The target is an HPt (histidine phosphotransfer) domain-containing protein from Oceanospirillales, and the sequence here may be one domain of it. Its binding site lies on helices and mixes hydrophobic patches with charged and polar side chains.

Target sequence: MLNMEMLRDFFGDEGEIREVLAQFVETTDSDIQQLEQAIEERDIGQIAELAHRIKGASQVIGAADLVRAVGELEADARTHDDHCFDELYAALAETYRHVSEEIQSL

Starting binder, a 117-residue nanobody: EVQLVESGGGLVQPGGSLRLSCVGSGRYRYIQDGGWYRQAPGQEPEFLARITVLGGTNYADSVKGRFTISRDLAKSTVYLQMDYLKPEDTAVYYCNAEILFSRGDAWGQGTQVTVSS

The predicted pose of the binder on its target:
């Protein structure tokens, strides 16, 4: 799930990579919790903002599956149609769990 | 503590070129999306160009074809190549960036560009 070549290109050394990945997990754990709450409150603006933030961080660490999952949620939040937040959030949360486990096994 | 730092501004004749750089360091070194704005005295800031972490670009109509945004991820740098400069391009140019793990955007302090005979 992680792209180690992209991480080395962007961050340079293994110590910095480990520090950034640890901060990614800490920050994204918090953002995922806030996202769940924003969905319960139907705060569409907050959903879009949190999804954008998670997507940006996922792009930088090269977590392509996570970029796709959160990108779908962000795109859904920005439409005027009926929303599928519960389903999209569940897919995002499962994908994040796998990425987080991979980071912790390093 | 360090921040976004613009450079490359200066005085240039009409028709000339300049290349601006925006370098992030410290906690500002991980630039996600980066961009450029400018502000002339007494005017509101004007968006010029933006580049995503994956290299997608977007330009204001006023500068398409003359300005080119680019980046170097390893150097934590966003560039603005400005060609065919006109007196109307005279302004302070500001770098703006989304920084990894930060809330809100970061701004540089600006670099002056003056296009004059």

Numbering is sequential along each chain, with no antibody scheme. Every structure and binding effect described here is predicted by computer rather than measured.

At the start, the binder's CDR1 loop reaches target Glu16 through Arg29 and Tyr30. In its CDR3, Leu100 rests against target Ala57 and Val60, while Phe101 covers target Val20, Gln23, Phe24 and Thr27. Each design is built on, and compared with, the current lead. All replacements are in the binder.

Q: What happens on changing leucine 54 to proline and phenylalanine 101 to alanine?

A: Predicted affinity increases greatly, and this design becomes the current lead. In CDR2, Pro54 meets target Gln59, where leucine had no steady contact. Ala101 keeps only target Gln23 from the ring's former patch. The nanobody shifts, its Arg29 gains a salt bridge to target Glu19, and its Arg103 moves away from the like-charged target Arg53. Removing the ring may permit a better seating, though proline could also contribute.

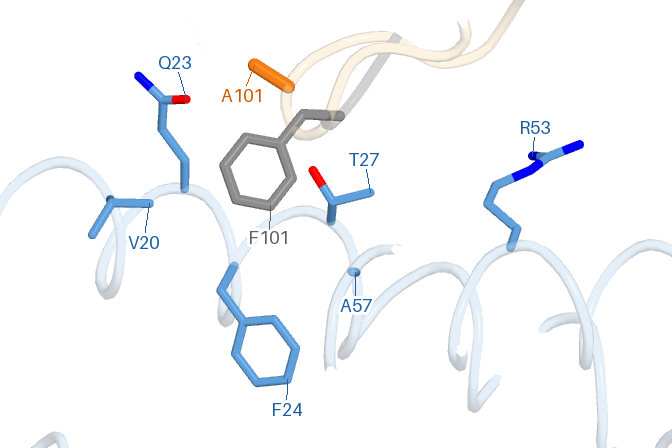
Phenylalanine 101 to alanine near target Val20, Gln23, Phe24 and Thr27, with the old side chain gray, the new one orange and target residues blue. Dashes in these pictures mark polar contacts in a single prediction; some don't hold up in repeat predictions, and the text doesn't count them.

Q: How about serine 102 to leucine with arginine 103 to histidine, both in CDR3?

A: The pair is predicted to be neutral, so the lead stays. Leu102, like serine, only grazes the target. His103 does more than arginine did, lying against target Thr27 and hydrogen bonding to Asp31 and, through its backbone, Arg53. But binder Arg29 loses its bridge to target Glu19, which may offset those gains.

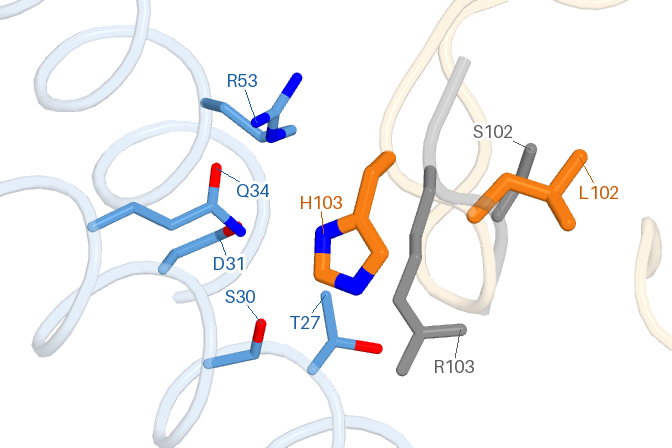
Serine 102 to leucine and arginine 103 to histidine, beside target Thr27, Asp31 and Arg53.

Q: What follows from tyrosine 30 to arginine, glutamate 98 to glutamine and arginine 103 to lysine?

A: Predicted affinity is much lower, and the design is set aside. Tyr30 lay against target Phe11, Glu16, Val20 and Gln23. Arg30 forms salt bridges with target Glu16 and Glu19 but gives up Phe11, and binder Leu100 loses its backbone hydrogen bond to target Thr27. Positions 98 and 103 remain marginal. New salt bridges may not repay the cost of putting a charge beside a hydrophobic patch.

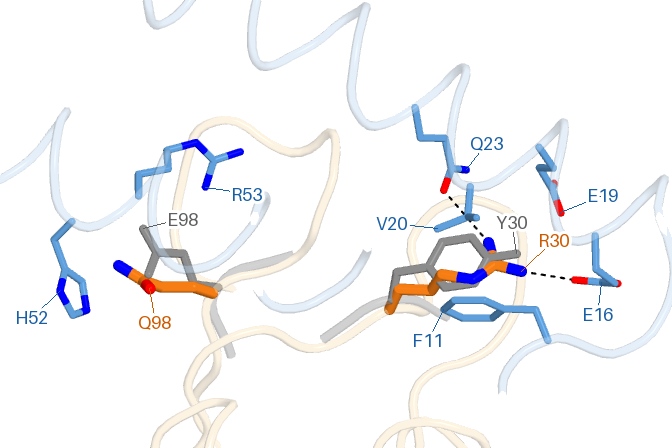
Tyrosine 30 to arginine and glutamate 98 to glutamine, with target Phe11, Glu16, Glu19, Val20 and His52.

Q: Suppose we change glutamine 32 to methionine, proline 54 to leucine and arginine 103 to proline?

A: Predicted affinity is essentially unchanged, and the lead stands. In CDR1, Met32 trades a hydrogen bond to the backbone of target Arg53 for nonpolar contact with that residue, keeping Gly56 and Ala57. Leu54 reaches target Gln59 as proline did, and Pro103 is peripheral. Proline 54 thus appears dispensable here, pointing to Ala101 as the likelier source of the first gain.

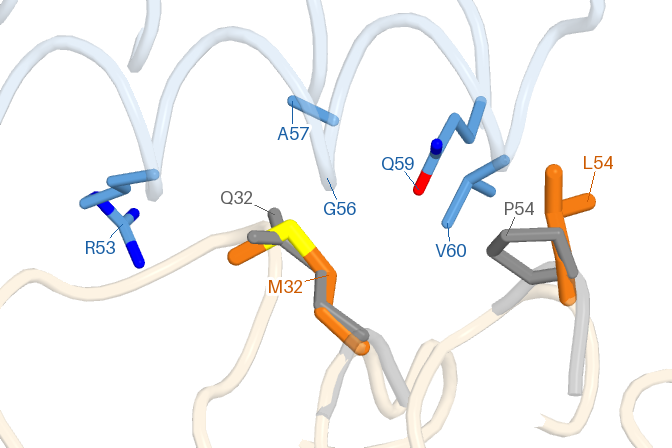
Glutamine 32 to methionine and proline 54 to leucine, near target Arg53, Gly56, Ala57 and Gln59.

Q: And aspartate 33 to methionine, glutamate 98 to glycine and leucine 100 to phenylalanine?

A: These are predicted to be strongly deleterious, and the lead is kept. No reliable binding arrangement emerges, so we can reason only from the old contacts. Asp33 hydrogen bonded to target His52, which methionine is poorly equipped to do, while Glu98 made only light contact. Leu100 nestled among target Gln23, Phe24 and Ala57, where a ring may be too bulky.

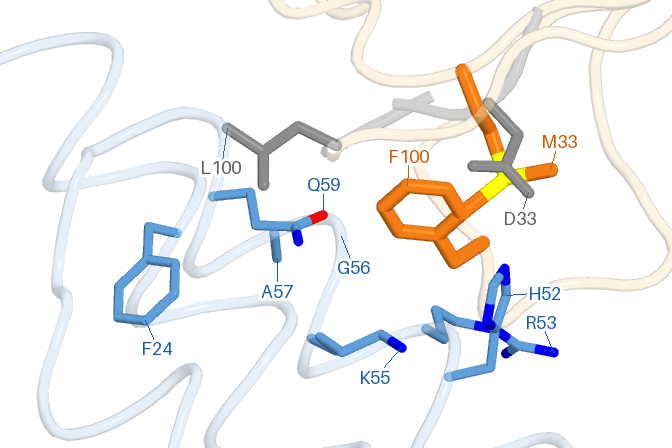
Leucine 100 to phenylalanine and aspartate 33 to methionine, laid onto the earlier design's pose near target Phe24, His52 and Ala57.

Q: What of arginine 27 to histidine, valine 53 to phenylalanine and leucine 100 to alanine?

A: Predicted affinity decreases sharply, with no trustworthy complex, so the lead is unchanged. Binder Arg27 only brushed target Gln23, but binder Val53 sat against target Gln59 and Val60. Phenylalanine could crowd that spot, and Ala100 could leave a gap beside target Phe24. The effects cannot be separated.

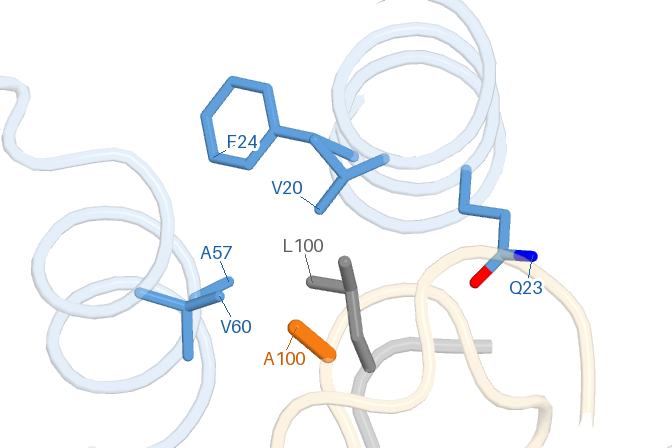
Leucine 100 to alanine, laid onto the earlier design's pose among target Gln23, Phe24 and Ala57.

Q: How does proline 54 to leucine fare alongside alanine 101 to tyrosine?

A: Predicted affinity falls steeply, and the design is dropped. Pro54 touched target Gln59 and Ala101 touched target Gln23, but the new complex is too uncertain to read. Since Leu54 was tolerated earlier, suspicion falls on tyrosine, whose ring may not fit the seating adopted with alanine.

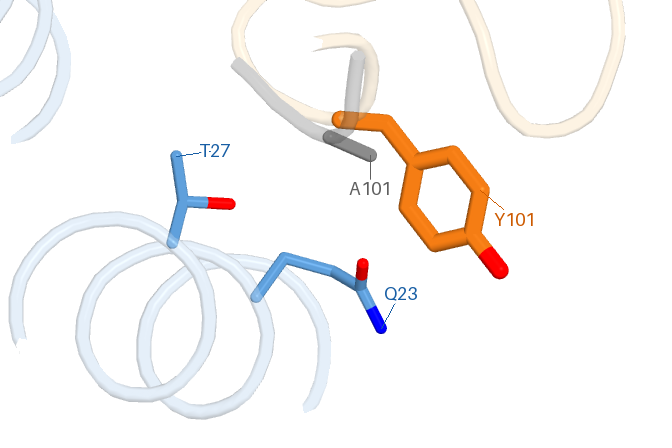
Alanine 101 to tyrosine beside target Gln23 and Thr27.

Q: What comes of glutamate 98 to glutamine, leucine 100 to valine and serine 102 to asparagine?

A: The predicted effect is neutral, and the lead remains. Val100 preserves leucine's contacts with target Gln23, Phe24, Ala57 and Thr27 and adds Val60, which binder Val53 releases. Gln98 and Asn102 stay at the fringe. A smaller branched side chain can apparently serve at 100, and Gln98 looks an unlikely cause of the earlier loss with Arg30.

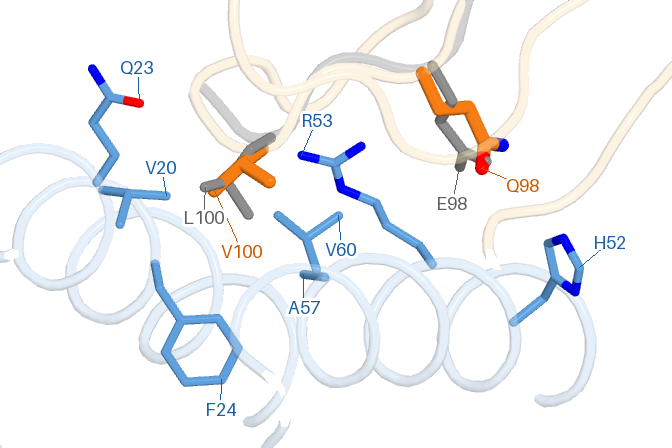
Leucine 100 to valine and glutamate 98 to glutamine, with target Phe24, His52, Ala57 and Val60.

Q: What if we change tyrosine 30 to valine, glutamine 32 to leucine and serine 102 to tyrosine?

A: Predicted affinity is higher, making this the current lead. Val30 gives up tyrosine's contacts, including the hydrogen bond to target Glu16, and meets target Val60. Leu32 exchanges glutamine's hydrogen bond for a snug fit against target Arg53, Gly56, Ala57 and Val60. Tyr102 makes only glancing contact. Aliphatic side chains plausibly suit this largely nonpolar surface, though no single replacement can claim the gain.

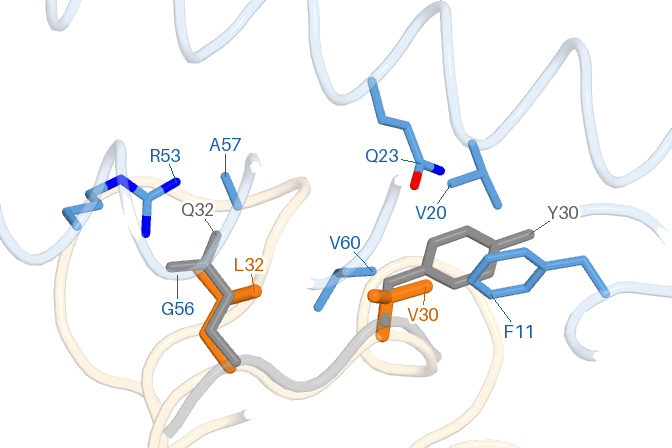
Tyrosine 30 to valine and glutamine 32 to leucine, near target Val20, Gly56, Ala57 and Val60.

Q: Where do arginine 29 to glutamine, leucine 100 to valine and tyrosine 102 to arginine take us?

A: To a far lower predicted affinity, without a dependable complex, so the lead holds. Arg29 formed salt bridges with target Glu16 and Glu19, which neutral glutamine cannot reproduce. Arg102 might also be repelled by nearby target Arg53. Val100 was tolerated before, although in a different CDR1 setting.

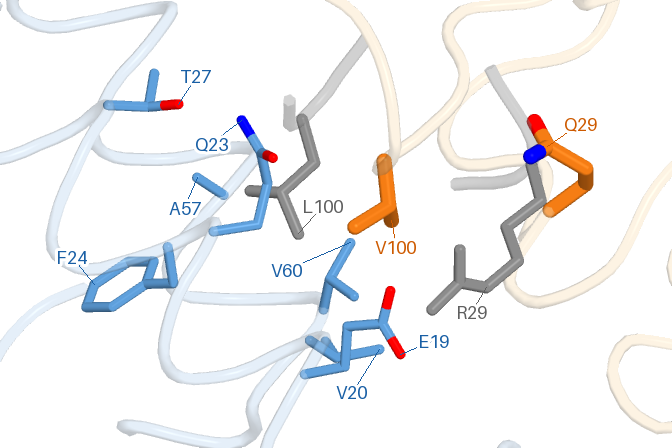
Leucine 100 to valine and arginine 29 to glutamine, with target Glu19, Gln23, Phe24 and Ala57.

Q: What about arginine 29 to serine, valine 53 to tyrosine and proline 54 to leucine?

A: The combination is predicted to be highly deleterious and is discarded. Its placement on the target is uncertain. Serine cannot keep Arg29's salt bridges, and tyrosine brings a large ring to where valine fitted against target Gly56, Gln59 and Val60. Either seems a likelier cause than the previously tolerated Leu54.

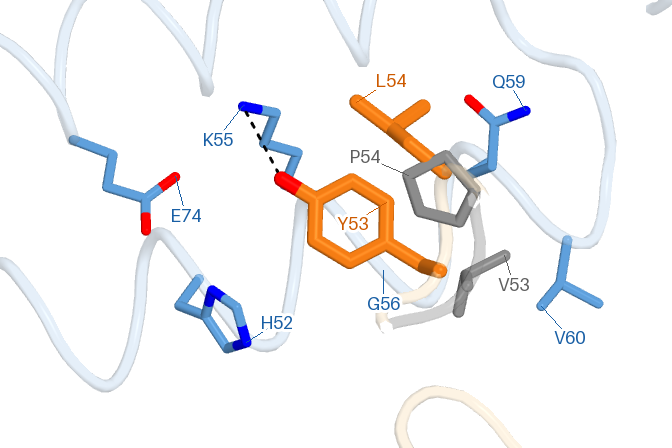
Valine 53 to tyrosine and proline 54 to leucine, near target Gly56, Gln59 and Val60.

Q: What do threonine 52 to alanine and alanine 101 to valine do?

A: Predicted affinity drops markedly, no convincing complex forms, and the lead stays. Binder Thr52 scarcely reached target His52, while Ala101 lay against target Gln23. Even valine may be too large there, although losing threonine could instead disturb the shape of CDR2.

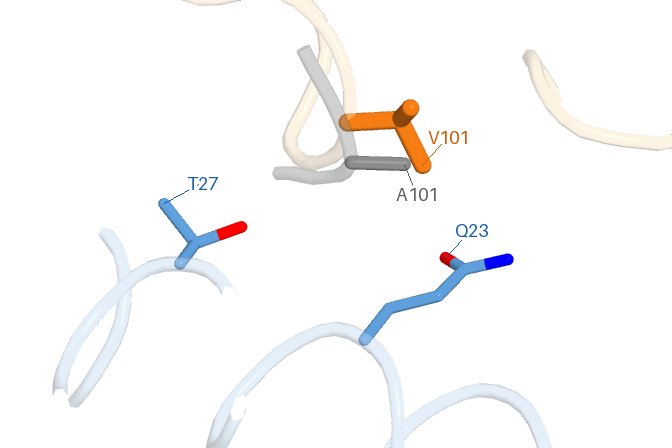
Alanine 101 to valine beside target Gln23 and Thr27.

Q: Consider arginine 29 to leucine, leucine 32 to methionine and isoleucine 99 to serine. What results?

A: A large decrease in predicted affinity, with no settled pose, leaves the lead in place. The charge facing target Glu16 and Glu19 is gone. Ile99 hydrogen bonded to target Arg53 through its backbone, which serine retains but might position differently. Met32, replacing leucine against target Ala57 and its neighbours, was acceptable in an earlier design.

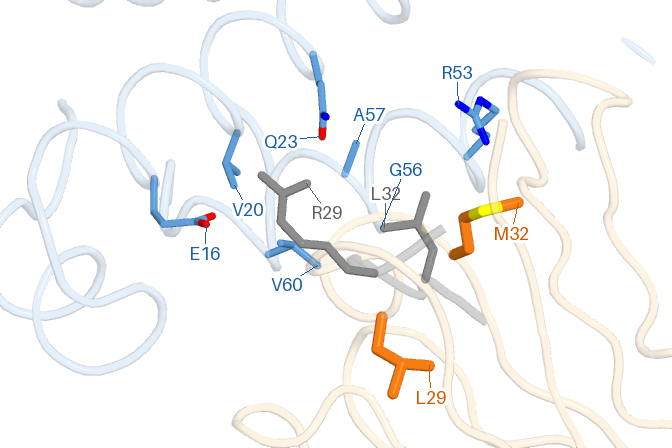
Leucine 32 to methionine and arginine 29 to leucine, laid onto the earlier design's pose near target Glu16, Arg53 and Ala57.

Q: How do isoleucine 99 to tyrosine, leucine 100 to isoleucine and alanine 101 to asparagine perform?

A: Predicted affinity is far lower, and we keep the lead. The new contacts cannot be assigned reliably. This CDR3 stretch made backbone hydrogen bonds to target Thr27 and Arg53 and lay against Gln23, Phe24 and Ala57. Reshaping it may upset that close fit, and position 101 again grows beyond alanine.

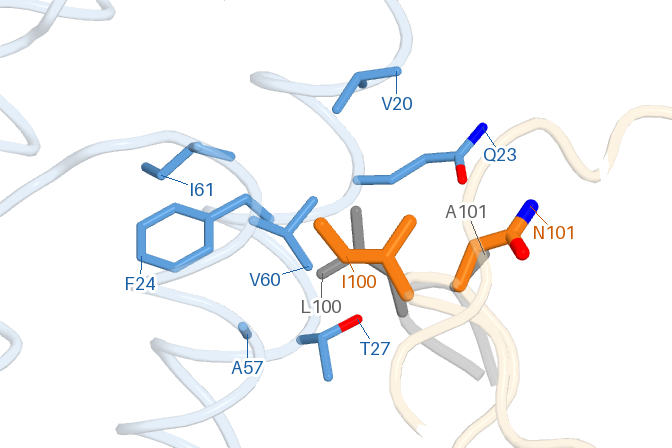
Leucine 100 to isoleucine and alanine 101 to asparagine, with target Gln23, Phe24, Thr27 and Ala57.

Q: What is the effect of tyrosine 28 to histidine and glycine 56 to isoleucine?

A: They are predicted to be beneficial, and this design becomes the current lead. Neither position, in CDR1 and CDR2 respectively, touches the target steadily before or after. Elsewhere, binder Arg103 gains a salt bridge to target Asp31, Arg29 reaches target Phe11, and Val30 reaches target Val20. Meanwhile Arg29 loses target Glu19, and Leu32 loses target Gly56 and Val60. An indirect effect on loop shape is possible, but the contacts do not settle the cause.

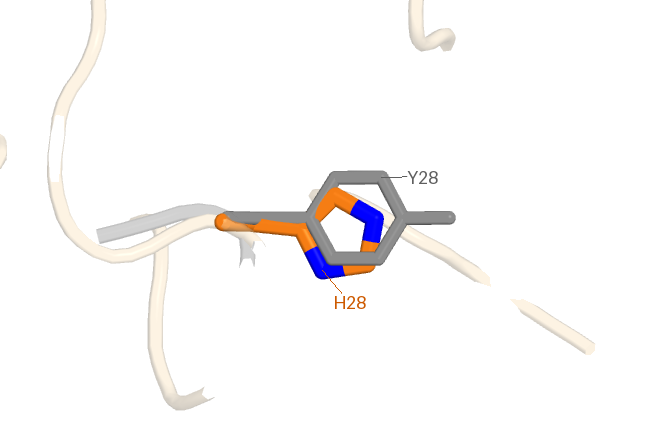
Tyrosine 28 to histidine, with no target residue close enough to be drawn.

Q: What happens with arginine 29 to serine, leucine 100 to isoleucine and arginine 103 to glycine?

A: Predicted affinity decreases greatly, and no credible complex remains, so the lead is retained. Arg29 paired with target Glu16, while Arg103 paired with target Asp31 and touched Ser30 and Gln34. Both salt bridges become impossible, and isoleucine's different branching may also fit poorly against target Phe24.

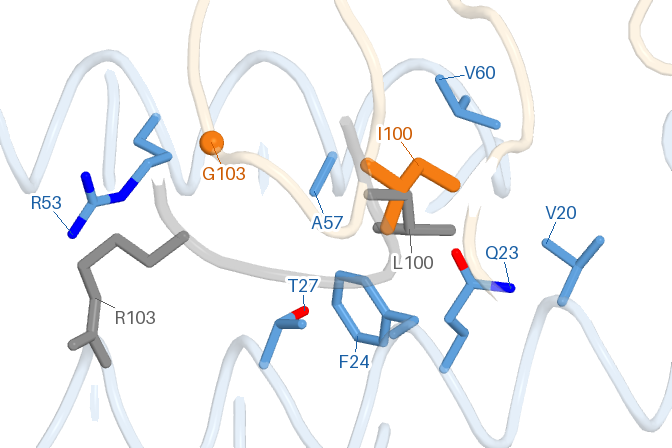
Leucine 100 to isoleucine and arginine 103 to glycine, near target Phe24, Thr27, Arg53 and Ala57.

The best design overall carries His28, Val30, Leu32, Pro54, Ile56, Ala101 and Tyr102. Its predicted affinity is far higher than the starting nanobody's, and its interface is modelled with confidence.

Final sequence: EVQLVESGGGLVQPGGSLRLSCVGSGRHRVILDGGWYRQAPGQEPEFLARITVPGITNYADSVKGRFTISRDLAKSTVYLQMDYLKPEDTAVYYCNAEILAYRGDAWGQGTQVTVSS

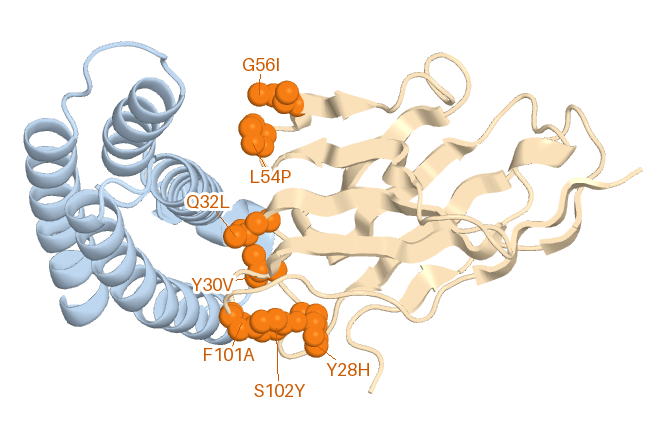
The whole final complex, with the target pale blue, the binder pale orange and side chains that differ from the start as orange spheres.

What does this target want from a binder? The predictions favor compact aliphatic side chains at the center: Val30 against target Phe11, Val20 and Val60, Leu32 against Arg53 and Ala57, and Val53 against Gly56, Gln59 and Val60. They favor leucine at binder position 100, or valine in some settings, against target Phe24, with a small Ala101 beside target Gln23. Backbone hydrogen bonds from CDR3 to target Thr27 and Arg53 accompany this fit.

Around that center, the predictions favor Arg29 facing target Glu16 and Asp33 facing target His52. Binder Arg103 pairs with target Asp31 in the final design, although earlier designs tolerate other residues there, as they do at 54 and 102. The things to avoid are removing the charge at 29, adding one at 30, placing aromatic rings at 53 or 100, and enlarging 101. Each of these warnings is an inference from replacements made in combination.